# Designing a minibinder against a (2Fe-2S)-binding protein

A histidine set between a threonine and an aspartate marks this site on a (2Fe-2S)-binding protein. Beside its loop lie several glutamates and a second loop rich in proline, valine and leucine. The binder is an 80-residue miniprotein.

Target: MPHPVAKRSAVPPGTTLRVEVDGVEVLLCNVDGEIYAVEDLCTHDGGPLDQGELQGCRIMCPRHGALFDVTSGRALTLPAVVPLPTYEVRIEGDDIFVEV

Starting design: QEELLIDKEKDMWARYEIVPDEKSGRDRLLVYINYTYKGKELQYSAIAGLLPTKDKEEARRKARELFLETIRRFLEMLAQ

Predicted starting complex, target first:
């Protein structure tokens, strides 16, 4: 049985939360009540995304401003080209589970 | 580990490396694309996310798929 990685209430809409799941750094992103999970890594330079701003479904890497769509992992602007890995999210009550 | 000639006349080519990530037990793909723009030789590089498997053979297949997709997306974004 996997353990929950976070409480849904700890990730209010428009916010993100970094968690570690089986050695993978995961960024949980709340987009209008829906939780998405991506690797907490900018695929341009390897820096973390968790200090970046989430606006709608877009997370901005704070280092060079690359934008990613967190619902799909798609890189939206240069200098990023490579999409982020995404992970399946399951919600049970207030518990968030992520399969990496 | 693999090089691919994209456009001989433009001297554009790409290569990739697969590197381990010890914390997760998975591998990452590093991609390099070399090209010439206005007489200058340039290199684009990217650090891909963790490959979605610990199986070496599957990881190699996934890495090549991601490498080719990265080249395609790079060319699309350059064309804009």
């Amino acid at each position: 049985m996997p353990h929950p990685v976070a409480k849904r209430s700890a990730v209010p809409p428009g916010t993100t939360l970094r968690v570690e799941v089986d050695g993978v750094e995961v960024l949980l992103c709340n987009v209008d009540g829906e939780i998405y999970a991506v690797e907490d890594l900018c695929t341009h330079d390897g820096g973390p995304l968790d200090q970046g701003e989430l606006q709608g479904c877009r997370i901005m890497c704070p280092r060079h401003g690359a934008l990613f769509d967190v619902t799909s992992g798609r890189a939206l602007t240069l200098p990023a080209v490579v999409p982020l890995p995404t992970y399946e999210v399951r919600i049970e009550g207030d518990d968030i589970f992520v399969e990496v | 580990q693999e090089e691919l000639l994209i456009d001989k006349e433009k001297d554009m080519w790409a290569r990739y490396e697969i590197v381990p990530d010890e914390k997760s037990g998975r591998d990452r793909l590093l991609v390099y694309i070399n090209y010439t723009y206005k007489g200058k030789e340039l290199q684009y590089s990217a650090i891909a996310g963790l490959l979605p498997t610990k199986d070496k053979e599957e990881a190699r297949r996934k890495a090549r798929e991601l490498f080719l997709e990265t080249i395609r997306r790079f060319l699309e974004m350059l064309a804009q």

All structures and outcomes here come from computation, with nothing measured in the lab. Each mutant is made from, and compared with, the best design so far. Residues belong to the binder unless marked as the target's.

## Mutant 1

What do Lys23Phe, Tyr44Met, Ile47Asp and Ala48Trp do to the starting design? Lys23 forms salt bridges with target Glu20 and Glu25. On the fourth strand, Tyr44 hydrogen-bonds to the backbone of target Pro79 and Val81, Ile47 pairs backbones with target Thr43, and Ala48 grazes target Leu41, Thr43 and Val82.

Result: A large predicted loss, with no reliable placement of the binder. Lost salt bridges, a bulky tryptophan or a negative charge near target Asp45 could each contribute.

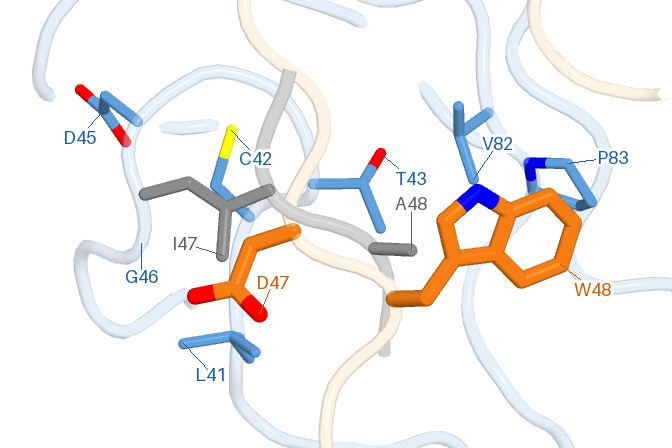
Ile47Asp and Ala48Trp near target Leu41, Thr43, Asp45 and Val82, with old side chains gray, new ones orange and target residues blue. Here and below, any dashes link polar atoms that lie close in one sampled model; only those that persist from model to model count as bonds in the text.

## Mutant 2

How do Ile6Val, Pro20Arg, Tyr44Asn and Lys56Pro fare? Only Tyr44 makes lasting contact, with target Pro79 and Val81.

Result: The mutant outperforms the start in silico and becomes the best design so far. Asn44 keeps the Pro79 bond but releases Val81. Ser45 now hydrogen-bonds to the backbone of target His44, and Ile47 rests against target Leu41 and Thr43, while Arg26 and Leu50 lose contacts. The smaller asparagine may let the strand settle closer, though no single change can take the credit.

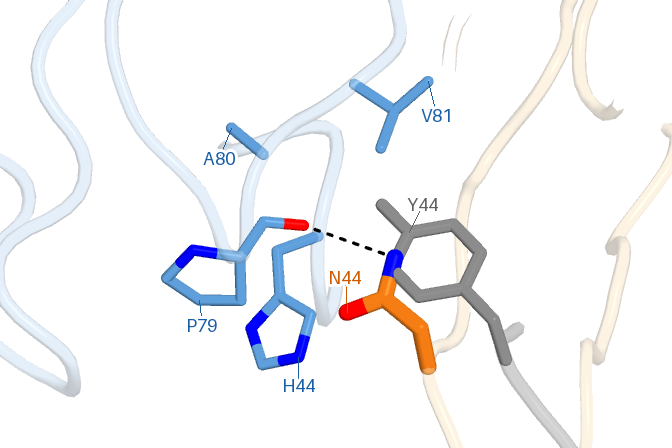
Tyr44Asn beside target His44, Pro79 and Val81.

## Mutant 3

What follows from Arg73Lys and Leu78Ile, both in the helix? Arg73 lies against target Val81 and Pro83, and Leu78 just brushes the target's own Leu78.

Result: Binding is predicted to be worse. Lys73 touches only Val81, Ile78 makes no lasting contact, and the hydrogen bonds from Asn44 and Ser45 disappear. Arginine's broad, flat tip may cover this loop better than lysine's.

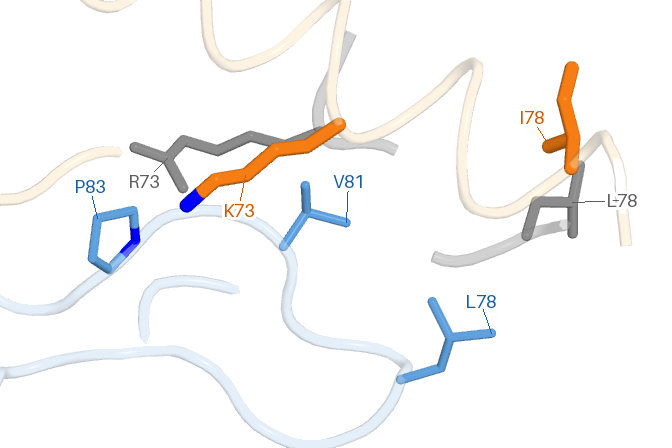
Arg73Lys and Leu78Ile with target Leu78, Val81 and Pro83.

## Mutant 4

What is the effect of Lys38Arg, in a loop, and Glu41Arg, on the fourth strand? Neither old residue stays in contact with the target.

Result: A predicted gain, and both changes are kept. The arginines do not engage the target either, and Thr70 loses its packing against target Val82, so contacts do not explain the outcome. Extra positive charge might suit this acidic target.

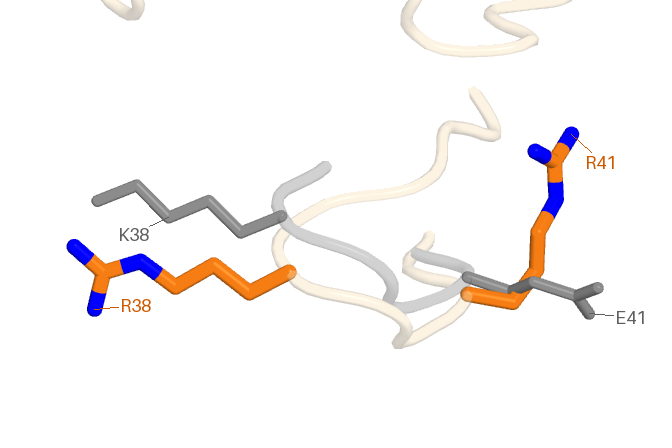
Lys38Arg and Glu41Arg, with no target residue close enough to draw.

## Mutant 5

How does the complex respond to Lys23Arg, Ser45Gln, Arg73Glu and Phe74Gly? Lys23 pairs with target Glu25, and Ser45 bonds to target His44. Arg73 covers target Val81 and Pro83, while Phe74 meets target Leu78 and Val81.

Result: The mutant scores far below the best design so far, and its position on the target is uncertain. Glycine removes a hydrophobic ring and tends to weaken helices, making it one plausible cause.

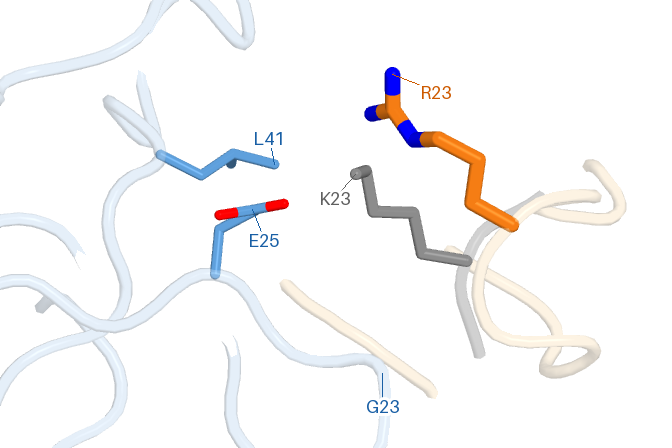
Lys23Arg laid onto the earlier design's pose, near target Gly23, Glu25 and Leu41.

## Mutant 6

What happens with Arg28Ile, Ile47Phe, Arg73Met and Gln80Glu? Arg28, on the third strand, forms a salt bridge with target Glu39. Ile47 lies along target Thr43, Arg73 against target Val81 and Pro83, and Gln80 at the fringe of target Leu76.

Result: The changes are predicted to destabilize the complex greatly, leaving no dependable model of the interface. Isoleucine cannot pair with a glutamate, and phenylalanine may crowd the target's histidine loop.

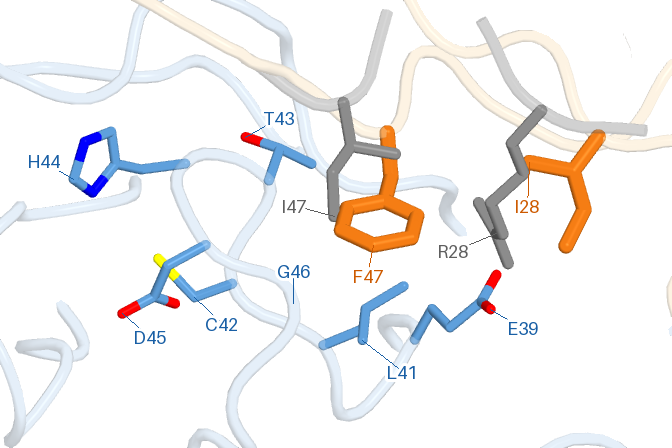
Ile47Phe and Arg28Ile near target Glu39, Leu41, Thr43 and Asp45.

## Mutant 7

What do Ser45Tyr, Arg73Leu, Met77Leu and Gln80Met bring? Ser45 bonds to target His44, Arg73 covers target Val81 and Pro83, and Gln80 skims target Leu76. Met77, in the helix, spreads over target Leu76, Thr77, Leu78 and Val81.

Result: Predicted binding is much worse. Tyr45 lacks the His44 bond, Leu73 misses Val81, Leu77 misses Thr77, and Met80 makes no lasting contact. Ile47 also stops packing against target Thr43. Shape appears to matter more here than added hydrophobicity.

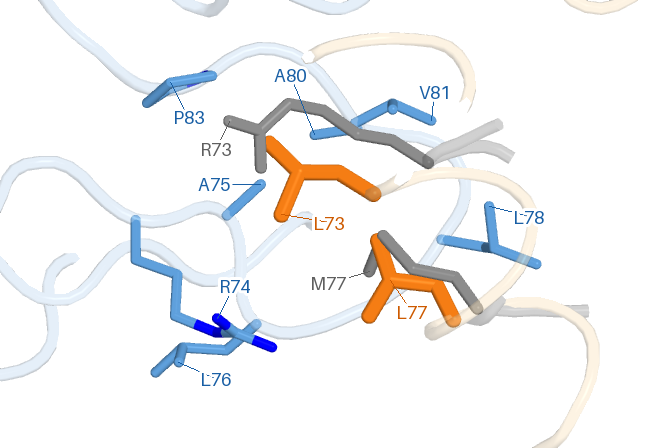
Met77Leu and Arg73Leu with target Leu76, Leu78, Val81 and Pro83.

## Mutant 8

How do Arg28Lys and Arg73Gln compare with the arginines they replace? Arg28 pairs with target Glu39, and Arg73 leans on target Val81 and Pro83.

Result: They underperform by a wide margin in silico, and the binder finds no convincing position. Lysine keeps the charge at 28, so either arginine's reach and forked tip matter there, or the shorter side chain at 73 is responsible, or both.

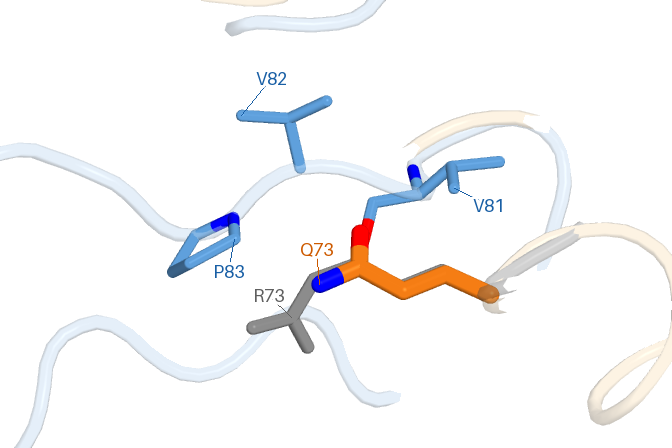
Arg73Gln laid onto the earlier design's pose, beside target Val81, Val82 and Pro83.

## Mutant 9

What comes of Lys23Ser, Ser45Gln, Ile47Gln and Thr70Phe? Lys23 pairs with target Glu25, Ser45 and Ile47 bond to the backbone of target His44 and Thr43 respectively, and Thr70 lightly touches target Val81 and Val82.

Result: The predicted loss is large, with no trustworthy arrangement of the two chains. Serine gives up the salt bridge, and long polar glutamines may fit poorly where the backbones meet.

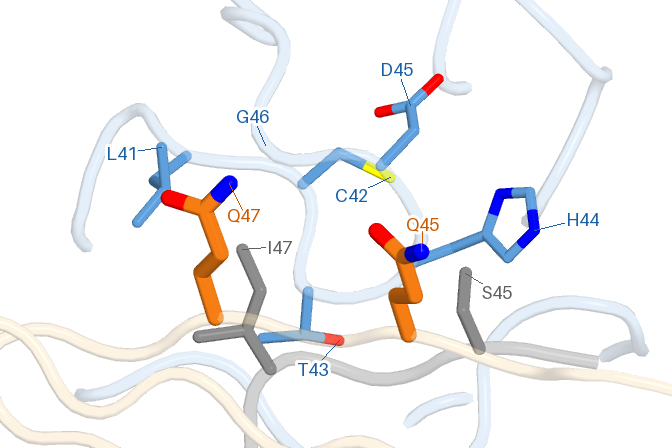
Ile47Gln and Ser45Gln along target Leu41, Thr43, His44 and Asp45.

## Mutant 10

Where do Leu30Lys, Asn44Tyr, Ser45Thr and Ala63Gly lead? Asn44 and Ser45 bond to the backbone of target Pro79 and His44 respectively. Leu30 and Ala63 have no regular target partner.

Result: The mutant scores below the best design so far. Tyr44 keeps the Pro79 bond and regains target Val81, but Thr45 only grazes His44. Packing is also lost between Ile47 and target Thr43, and between Phe74 and target Leu78. Larger residues may unseat the strand, or the other changes may weaken the fold.

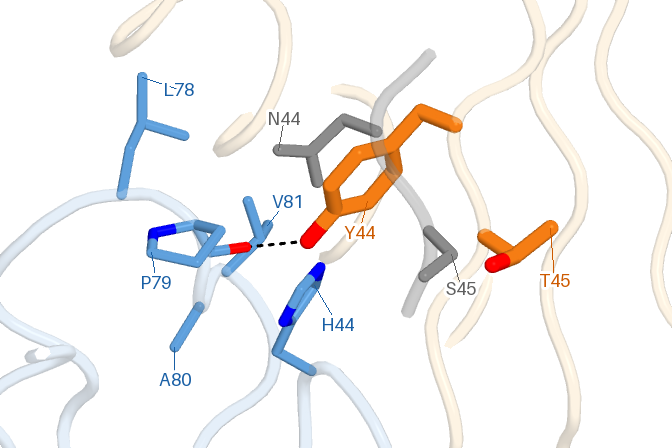
Asn44Tyr and Ser45Thr near target His44, Pro79 and Val81.

## Mutant 11

What is the outcome of Arg28His, Ile47Met, Phe74Ile and Met77Tyr? Arg28 pairs with target Glu39, and Ile47 with target Thr43. Phe74 and Met77 both cover target Leu78 and Val81.

Result: A steep predicted loss, with the binding geometry left unresolved. Histidine is short and mostly uncharged, so probably a poor partner for Glu39, but the reshaped hydrophobic contacts could matter as much.

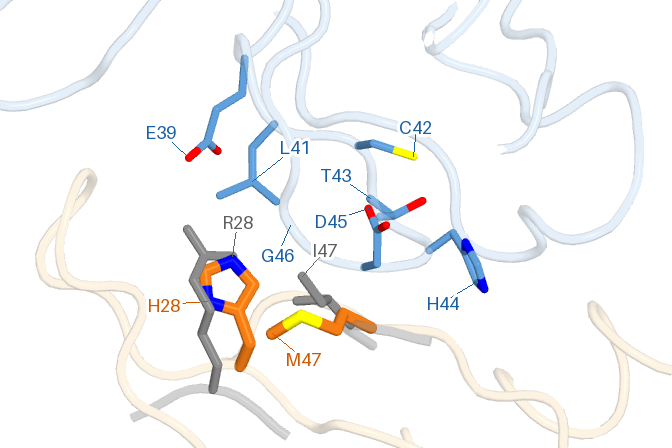
Ile47Met and Arg28His laid onto the earlier design's pose, near target Glu39, Leu41 and Thr43.

## Mutant 12

What does Leu50Pro do alone? Leu50, in the loop after the fourth strand, no longer holds any lasting contact with the target.

Result: It is predicted to stabilize the complex and is carried forward. Pro50 only brushes target Pro85, but Arg26 now rests on target Val24 and forms a salt bridge with target Glu39, although Asp21 also comes near that like charge. Proline may stiffen the loop in a shape that lets Arg26 reach in.

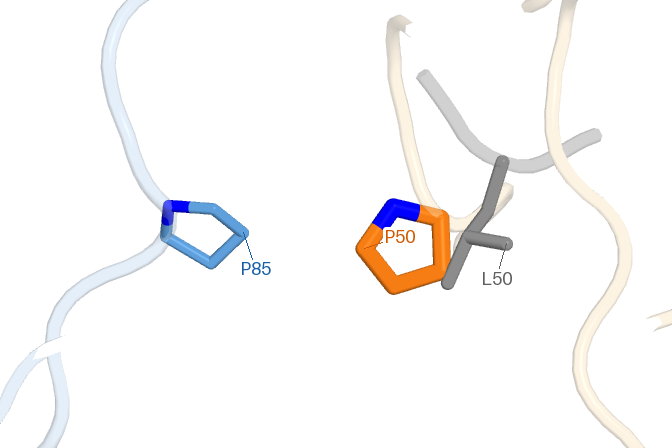
Leu50Pro next to target Pro85.

## Mutant 13

How does Lys54Gly fare alone? Lys54 sits in the loop before the helix, with no regular target partner.

Result: The mutant underperforms in silico. Gly54 has no partner either, and Met77 gains contact with target Leu76, so the interface offers no explanation. Added flexibility or lost positive charge might be the cost.

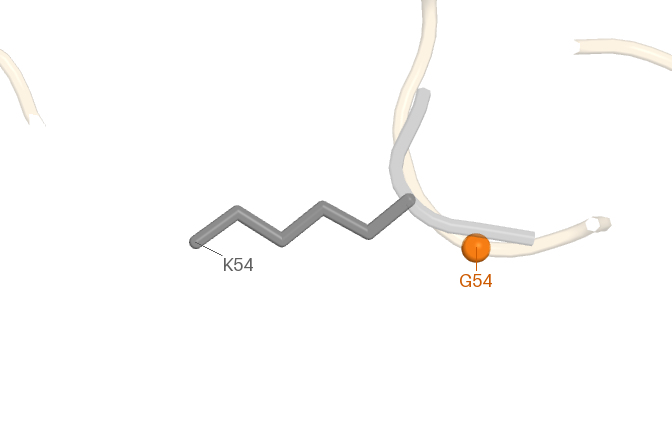
Lys54Gly, with no target residue within drawing distance.

## Mutant 14

What follows from Arg26Val and Met77Trp? Arg26 rests on target Val24, pairs with target Glu39 and hydrogen-bonds to target Tyr87. Met77 lies against target Thr77 and Leu78.

Result: This mutant is predicted to bind far worse and cannot be placed with confidence. Valine can make neither polar interaction, and a rigid tryptophan may not follow the loop as methionine does.

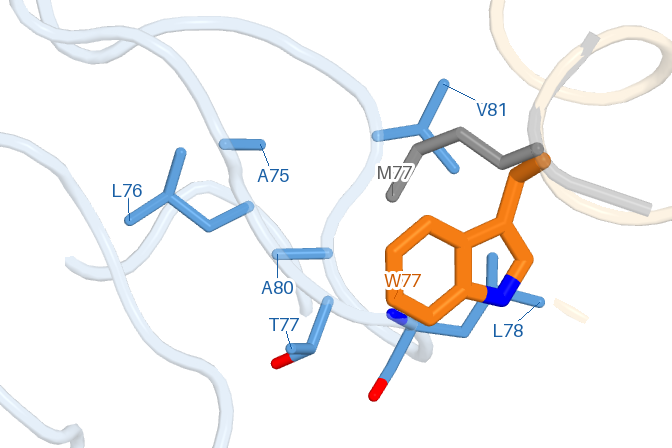
Met77Trp laid onto the earlier design's pose, near target Leu76, Thr77, Leu78 and Val81.

## Mutant 15

What happens when Val31Ile, Tyr37Asp, Lys54Gly and Lys62Arg come together? These residues, in the third strand, a loop and the helix, all lack lasting target contacts.

Result: The mutant scores above the best design so far and replaces it. The new residues also stay off the target, while Arg73 leaves target Pro83 and approaches the like charge of target Arg74. Contacts do not account for the gain. Since Lys54Gly alone gives a predicted loss, its companions probably offset it or alter its effect, perhaps through the fold.

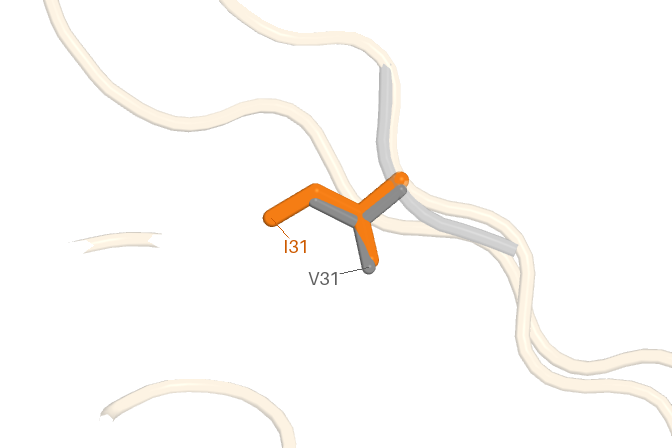
Val31Ile, with no target residue near enough to show.

## Mutant 16

What do Arg20Pro, Ile31Val, Asn44Tyr and Pro50Leu do together? All restore starting residues, and only Asn44 has a lasting contact, its bond to target Pro79.

Result: A large predicted loss, and no credible docking. This agrees with the predicted benefit of Pro50 in mutant 12, although the four effects cannot be separated.

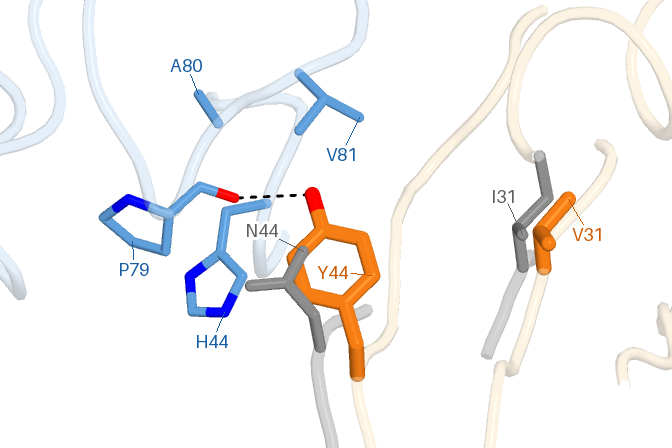
Asn44Tyr and Ile31Val, with target His44, Pro79 and Val81.

## Mutant 17

How does the interface take Ala46Lys and Met77Leu? Ala46, on the fourth strand, skims target Thr43, His44 and Val82. Met77 lies against target Thr77 and Leu78.

Result: The pair is predicted to destabilize the complex severely. Lys46 reaches target Val81 and Val82 and bonds to the backbone of target Pro79, while Leu77 trades target Thr77 for Val81. Asn44 and Ser45 lose their hydrogen bonds, suggesting that the lysine displaces its neighbors.

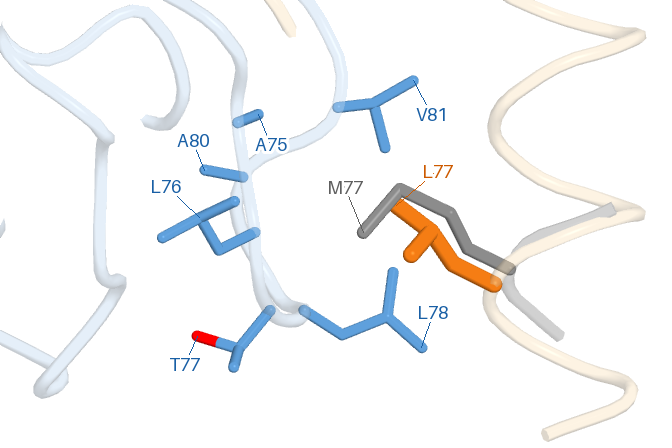
Met77Leu with target Thr77, Leu78 and Val81.

## The final design

Mutant 15 is the overall best and is predicted to bind far better than the start, with a confidently modelled interface. It carries the changes from mutants 2, 4, 12 and 15.

Final design: QEELLVDKEKDMWARYEIVRDEKSGRDRLLIYINYTDRGKRLQNSAIAGPLPTGDPEEARRRARELFLETIRRFLEMLAQ

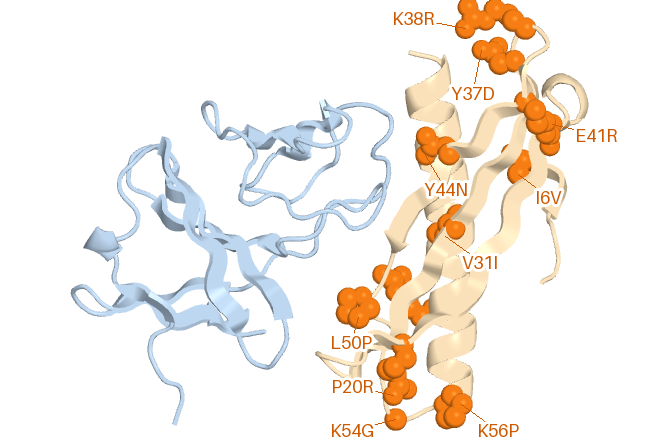
The final complex, with the target pale blue, the binder pale orange and side chains that differ from the start as orange spheres.

## What this target wants

The predictions favor a strand laid along the target's histidine loop. Ile47 pairs backbones with target Thr43 and supplies a branched hydrophobic side chain against target Leu41, Thr43 and Asp45. Compact, polar Asn44 and Ser45 bond to the backbone of target Pro79 and His44, with small alanines at 46 and 48.

They also favor long, positive side chains facing the glutamates: Lys23 for target Glu20 and Glu25, and Arg26 and Arg28 for target Glu39. Proline at 50 appears to help position Arg26.

On the helix, aromatic Phe74 and flexible Met77 cover the hydrophobic loop around target Leu78, while Thr70 meets target Val81 and Val82. Arg73 bonds to the backbone of target Val81 and is preferred despite the nearby target Arg74.

The predictions argue against enlarging positions 44 to 48, removing the positive charges, or replacing Arg28, Ile47, Arg73 or Met77, even with similar residues. Those substitutions all come in combinations, so their individual costs remain uncertain.